Side-chain swaps in a minibinder against a But2 C-terminal domain protein

The target is the ubiquitin 3 binding protein But2 C-terminal domain-containing protein from Sphaerobolus stellatus.

Target sequence: MHFQLSTILSLSILAVSTMASPQFLPGPGVTLSFADGTTEHFPFDTCIPSAEDGLGSTVTFATFSEAVICTLFNQADCDGTVSVPVPFPPIVPVPNPFVAGFIVNSATCSSV

Starting binder sequence: DMEEIIRLLKELLAALEQGNFDKALELFKELAKKFIEMVKKNPEKYGVDIPKVEKYFKQQIKFFKEYLKEKKEEAKKAEQQ

Co-folded model of the target and the binder:
Amino acid sequence: MHFQLSTILSLSILAVSTMASPQFLPGPGVTLSFADGTTEHFPFDTCIPSAEDGLGSTVTFATFSEAVICTLFNQADCDGTVSVPVPFPPIVPVPNPFVAGFIVNSATCSSV
Amino acid sequence: DMEEIIRLLKELLAALEQGNFDKALELFKELAKKFIEMVKKNPEKYGVDIPKVEKYFKQQIKFFKEYLKEKKEEAKKAEQQ
Repeated sequence: MHFQLSTILSLSILAVSTMASPQFLPGPGVTLSFADGTTEHFPFDTCIPSAEDGLGSTVTFATFSEAVICTLFNQADCDGTVSVPVPFPPIVPVPNPFVAGFIVNSATCSSV
Repeated sequence: DMEEIIRLLKELLAALEQGNFDKALELFKELAKKFIEMVKKNPEKYGVDIPKVEKYFKQQIKFFKEYLKEKKEEAKKAEQQ
């Protein structure tokens, strides 16, 4: 019986079979990592309401499960004026997107 | 324009899924260039600080290059199993 060997060959699926080390992609959406070590995850097409977490810590990096275009807002809670749509790459962590040269405090992101 | 940017994003995702990291880096550099060119053509409409946008995308390219270097090393280790 060789079902354990075929588990190694089955790299095509999100299901975890033998990995001890968590190298999971987050579910569909945006994952923000904050300077205090916490993370928050937001589904696509929902409001990321603040560039800070509830403890006032700022974003260090973001990860997008798919290629995205984000609309950035100059006020919290996706209020106020908007930026030009900004592209971000999938999978690869990016530096804090809220300091990307736009005056921004919240965002929505859609997959392309 | 945004059509070209979206096309580059889709090609970038495909290159990353195929493990073609050299192509992914080149696609991301082209994406950043085209986005910055678009923003520079209409700076009044975007309310944007052009030098900060350029600095941010240069930093992002550097992170992307370092990330790809790590992924190449991880792929080599996986092949040695």

None of these binders was made or assayed, so every structure and every effect on binding is a computed prediction.

1. Y67E, in the binder's third helix, is predicted to be neutral. The tyrosine lies against V92 and P93 in a proline-rich loop of the target, while the glutamate reaches only V92. Trading a ring for a charge beside nonpolar residues might look costly, but the contact with P93 apparently matters little here. With nothing gained, the starting binder remains the parent sequence, the one each new swap is made on and compared with.

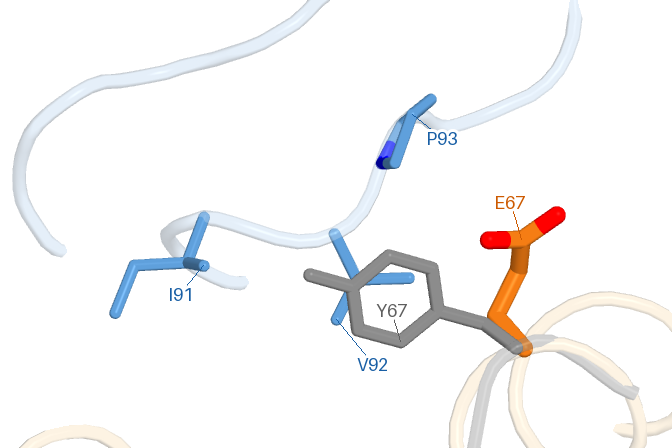
Y67E beside target I91, V92 and P93, with the old side chain in gray, the new one in orange and the target's residues in blue. Each close-up shows one of several predicted models, with close polar atoms joined by dashes; some don't hold up in repeat predictions, and the text doesn't count them.

2. L9Q/K52W is predicted to bind far worse, and the model cannot place this binder with confidence. In the parent, L9 of the first helix sits among target A67, I69, P87 and V112, and K52 of the third helix touches target G101. Glutamine would bring a polar amide into a greasy site with few partners for it, which is a plausible cause. The bulky tryptophan could also be responsible, and the pair cannot be separated. Both swaps are dropped.

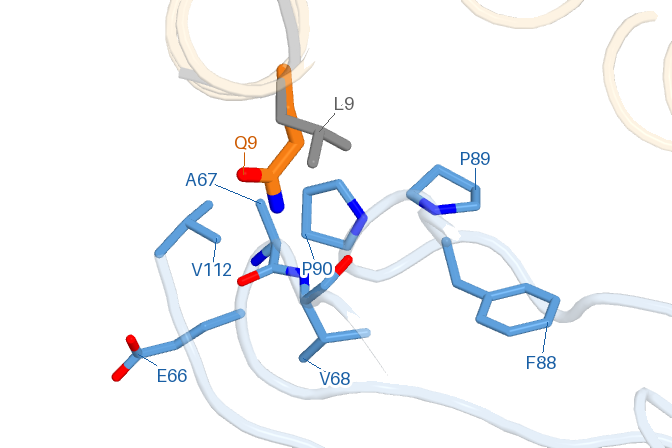
L9Q, with the variant laid onto the earlier design's pose, among target residues including A67, V68, F88 and V112.

3. F28Y, in the second helix, is favored by the calculation. Both rings rest on target P89, and the added hydroxyl has no evident hydrogen bond to the target. The differences appear elsewhere. Binder I6 picks up target I69, binder Y56 moves from target F88 and P95 to V99, and binder Q60 takes over from Y56 in hydrogen bonding to the target's P95 backbone. The tyrosine may seat the binder a little differently, though its own contact does not explain the gain. F28Y joins the parent sequence.

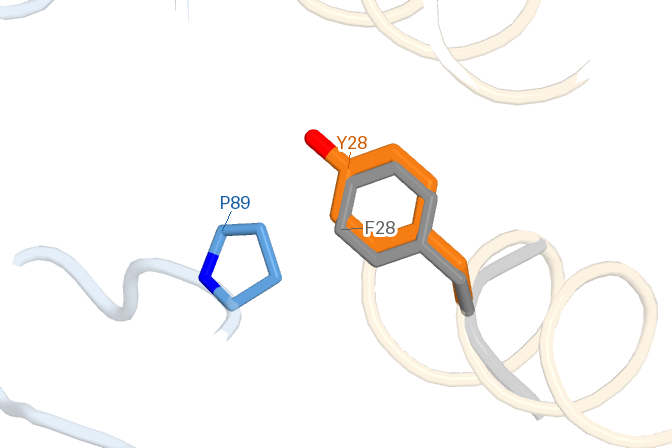
F28Y next to target P89.

4. With L68Y, the binder is less likely to bind, by the model. The leucine, in the third helix, only grazes target V92, whereas the tyrosine settles against it. Fuller contact with a nonpolar residue would ordinarily seem helpful, so the contacts do not account for this result. The parent keeps L68.

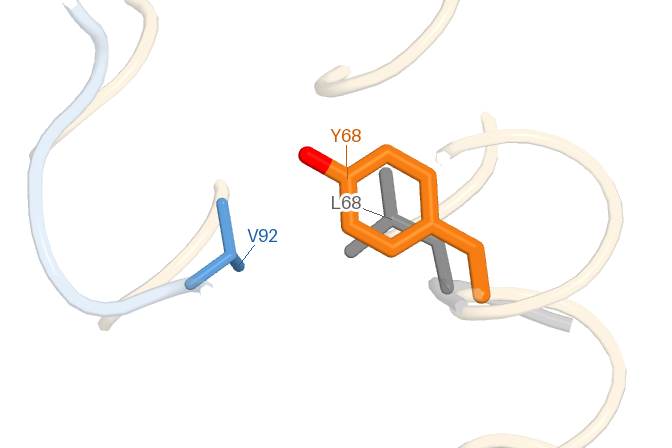
L68Y next to target V92.

5. L16T is predicted to weaken binding. This leucine in the first helix covers target P90 and V92, and the threonine gives up both for I91. The third helix also slips back toward its starting arrangement: binder Y56 leaves target V99 for F88 and P95, and reclaims the P95 backbone hydrogen bond from binder Q60. A short, partly polar side chain probably cannot cover this nonpolar loop as leucine does. L16 stays.

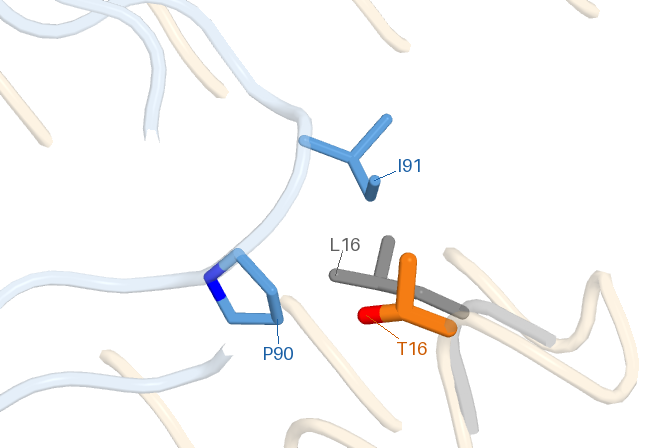
L16T near target P90 and I91, with the old binder laid onto the new pose.

6. The calculation strongly disfavors K10F/L31K and finds no dependable placement for it. In the parent, K10 of the first helix just brushes target V112, while L31 of the second lies on P87 in a target strand. A lysine at 31 would put a charge against a proline ring, which offers nothing to balance it. That is a reasonable suspect, but the new phenylalanine is not cleared. Neither swap is kept.

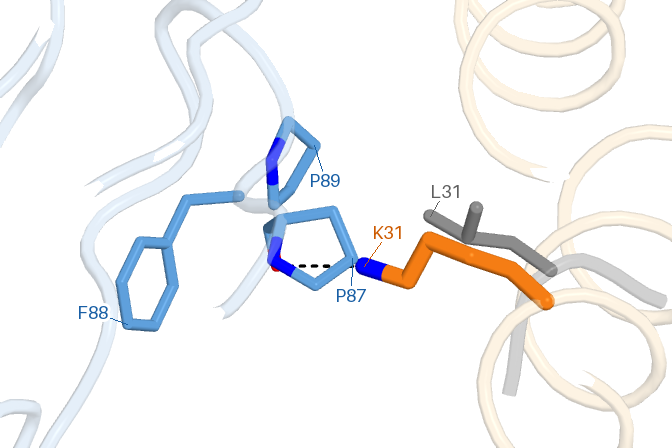
L31K near target P87, F88 and P89.

7. L13A/L68Y is predicted to bind better. In the first helix, L13 touches target P90 and I91, and the alanine retains only P90. Position 68 merely skims target V92, before and after. Elsewhere, binder Y56 regains its hydrogen bond to the target's P95 backbone, and binder L12 loses target P90. Since L68Y alone was disfavored on the same parent, the gain must involve L13A, either by itself or in combination with the tyrosine. A small side chain may give the target loop more room against the helix. Both swaps enter the parent sequence.

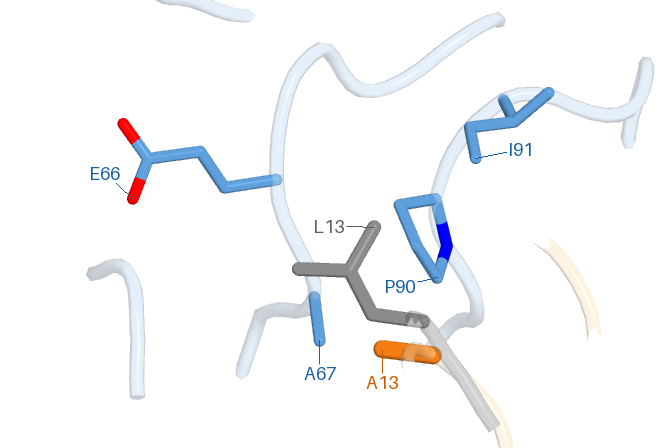
L13A near target E66, A67, P90 and I91.

8. L9W is predicted to be severely deleterious. The parent's leucine is surrounded by target A67, V68, P87 and V112, and with tryptophan the model has no convincing arrangement of the complex. This time position 9 changes alone, so it is clearly sensitive. Tryptophan is hydrophobic too, which suggests that the site also selects for size and shape. The leucine is retained.

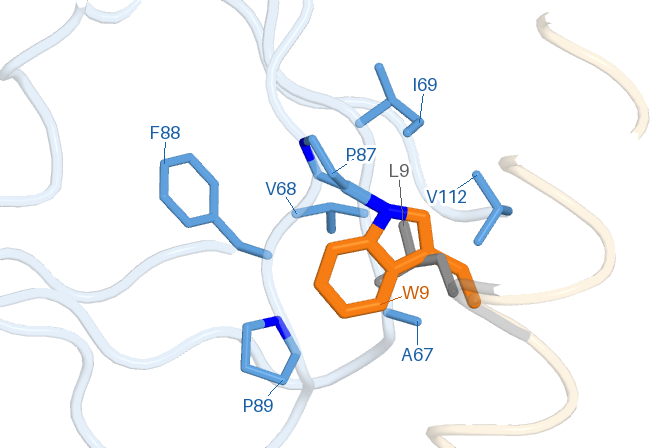
L9W among target residues including A67, V68, P87 and V112.

9. K10E/Y28F is disfavored by the calculation. Binder K10 now leans on target V112, presumably through the hydrocarbon part of its side chain, and the shorter glutamate makes no lasting contact. The ring at 28 stays on target P89, but binder Q60 loses its hydrogen bond to the target's P95 backbone. That bond first appeared with F28Y, which hints at a link, although either swap could contribute to the decline. The parent is unchanged.

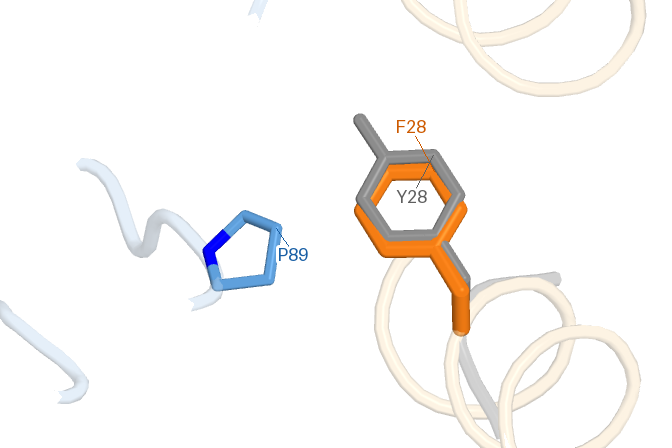
Y28F beside target P89.

10. A13M/L31Y is much less likely to bind, by the model. Methionine keeps the alanine's contact with target P90 and extends to E66. Tyrosine keeps the leucine's contact with target P87 and adds a hydrogen bond to its backbone. The interface looks richer, so the contacts alone do not explain the drop. Both swaps add bulk, and crowding at either site is possible. At position 13, that would agree with the earlier gain when leucine gave way to alanine. Both are discarded.

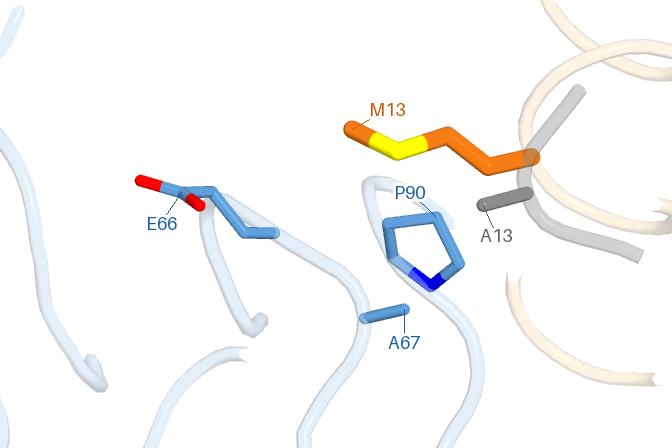
A13M near target E66, A67 and P90.

11. L9F is predicted to weaken binding sharply. Leucine's contacts with target A67, V68, P87 and V112 give way to a complex the model cannot position reliably. Phenylalanine is smaller than tryptophan and entirely nonpolar, yet it fares similarly. The likely reading is that a flat, rigid ring does not fit a space suited to a branched aliphatic side chain. L9 stays.

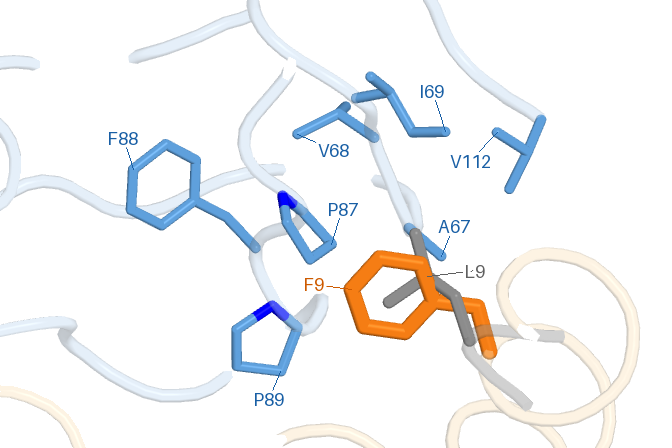
L9F among target residues including A67, V68, P87 and V112.

12. For L16W/D49T, the model predicts far worse binding. Tryptophan at 16 holds on to target V92 but exchanges P90 for I91. In the binder loop before the third helix, D49 has a backbone-to-backbone hydrogen bond with target G101, and T49 has no stable contact. Binder Y56 also loses its bond to the target's P95 backbone. Threonine has the same backbone groups as aspartate, so the loop or the whole binder has presumably shifted. Blame cannot be assigned, but both replacements for L16 have now lost P90. Neither swap is carried forward.

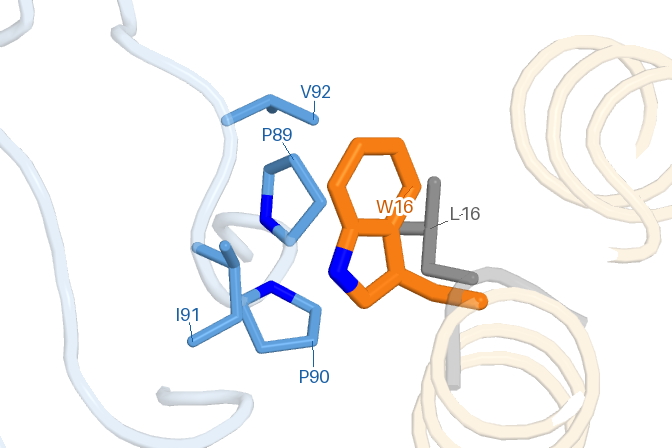
L16W along target P89, P90, I91 and V92.

13. Q60M, in the third helix, is predicted to be deleterious. Glutamine touches target P95 and hydrogen bonds to its backbone. Methionine cannot replace that bond, though it spreads across target F88, V94 and P95, and binder Y56 gains F88 and P95 as well. Proline-rich loops have backbone carbonyls but few NH groups to pair with them, so a donor here may be worth more than extra hydrophobic contact. The parent keeps Q60.

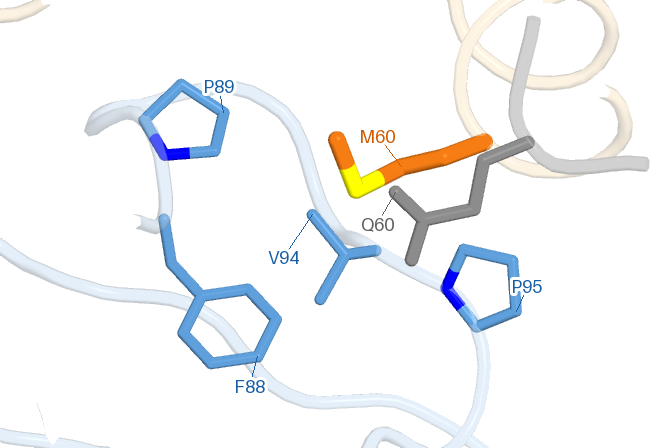
Q60M near target F88, P89, V94 and P95.

14. Y56Q/F64L, both in the third helix, is predicted to bind worse. Glutamine at 56 stays on target V99 and adds N96, hydrogen bonding to the N96 backbone instead of P95. Leucine at 64 keeps target V92 but loses V94. Nearby, binder Q60 gains target V94 and binder K52 moves from target G101 to V99, while the binder's V48 and D49 lose their respective contact with target F102 and bond to G101. Thinner cover at 64 is one possible cause, but the changes are too entangled to be sure. Both swaps are dropped.

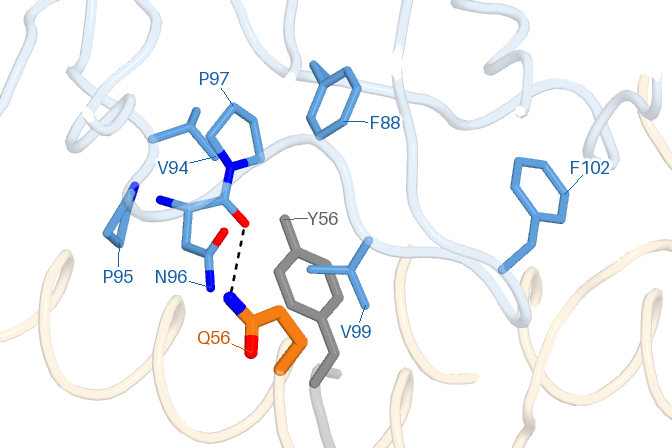
Y56Q near target residues including P95, N96, P97 and V99.

15. Y56R is predicted to strengthen binding. Like tyrosine, arginine lies against target V99, but it hydrogen bonds to the V99 backbone rather than to P95. Its long hydrocarbon stem and donor-rich tip seem well suited to doing both jobs on one residue. Binder L9, K52 and V53 gain target F88, V99 and A100, respectively. Binder F35 loses target V84, and the V48 contact with target F102 and the D49 bond to target G101 disappear again. Those last losses are evidently tolerable, so they are unlikely to explain the previous candidate by themselves. R56 becomes part of the parent sequence.

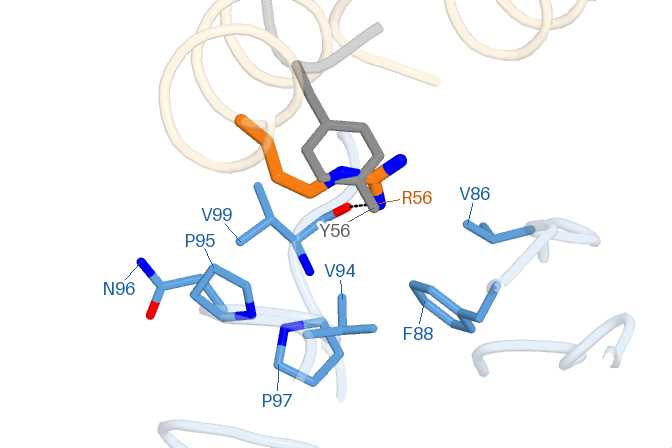
Y56R near target residues including F88, P95, N96 and V99.

16. L9H/V48L is heavily disfavored by the calculation, which leaves the binder's position uncertain. In the parent, L9 nestles among target A67, I69, P87, F88 and V112, and V48 in the binder loop touches target V84. Histidine is both polar and a ring, combining features of the earlier replacements at 9. That makes it the likelier cause, although V48L has no separate test. The parent stands.

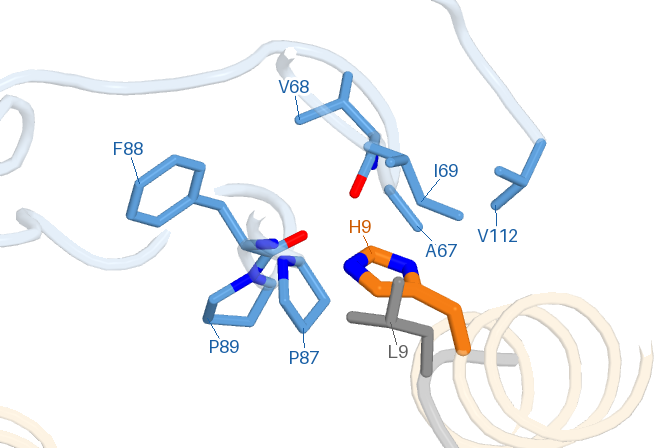
L9H among target residues including A67, I69, P87, F88 and V112.

17. F35Y/E70K is more likely to bind, by the model. In the second helix, tyrosine preserves the phenylalanine's contacts with target V86 and P87, and adds a hydrogen bond to the backbone of P85 in the same strand. Position 70, in the third helix, has no persistent target contact with either residue. Binder D49 and V53 lose touch with target G101 and A100, respectively. The new hydrogen bond is the most visible explanation, but the charge reversal could act indirectly, for instance on helix stability. Both swaps are carried forward.

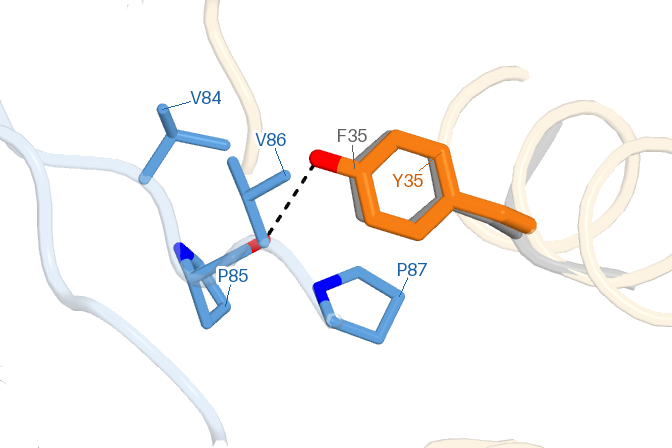
F35Y along target V84, P85, V86 and P87.

18. Y28F, now on its own, is predicted to weaken binding. Either ring sits on target P89, and the other contacts are unchanged. The result agrees with candidates 3 and 9 and isolates a modelled preference for the hydroxyl, though the contacts do not reveal why. Y28 stays.

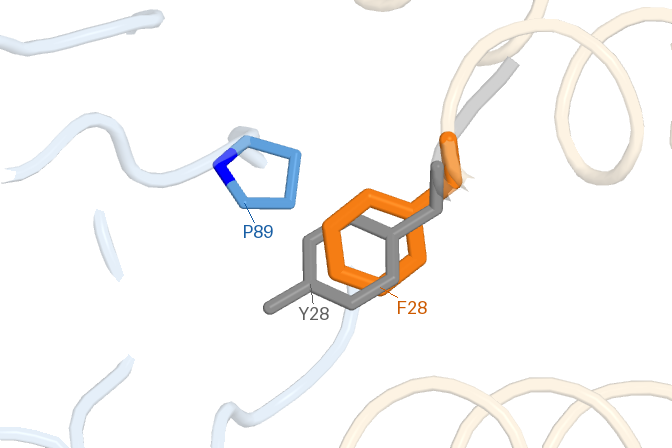
Y28F against target P89.

The best design overall is candidate 17, which carries L13A/F28Y/F35Y/Y56R/L68Y/E70K. It has a confidently modelled interface and is predicted to bind far better than the starting binder.

Final binder sequence: DMEEIIRLLKELAAALEQGNFDKALELYKELAKKYIEMVKKNPEKYGVDIPKVEKRFKQQIKFFKEYYKKKKEEAKKAEQQ

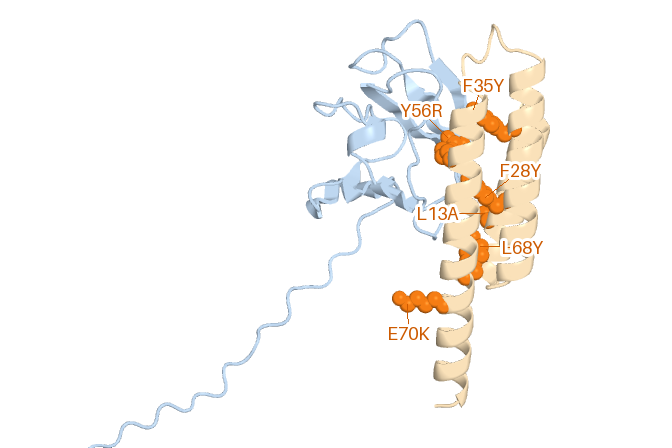
The whole final complex, with the target in pale blue, the binder in pale orange and the side chains that differ from the start as orange spheres.

The predictions favor a binder that covers the target's nonpolar, proline-rich stretch from V84 to V99 with well-sized side chains and offers hydrogen bond donors to its backbone. Binder position 9 is the most clearly sensitive, with leucine fitting among target A67, I69, P87, F88 and V112. Leucine is also favored at 16, over target P90 and V92. Alanine at 13, leucine at 31 and phenylalanine at 64 are worth keeping, though they were only varied alongside other swaps. Tyrosine is preferred to phenylalanine at 28, against target P89.

The favored donors are binder Q60 to the target's P95 backbone, R56 to V99 and, with less certain credit, Y35 to P85. Binder position 67 tolerates glutamate, while Y68 and K70 have no demonstrated benefit of their own. The calculations argue against rings or polar groups at 9, a short polar residue at 16 and the loss of the donor at 60. More tentatively, they argue against bulk at 13 and charge or bulk at 31, even where a larger side chain makes extra contacts.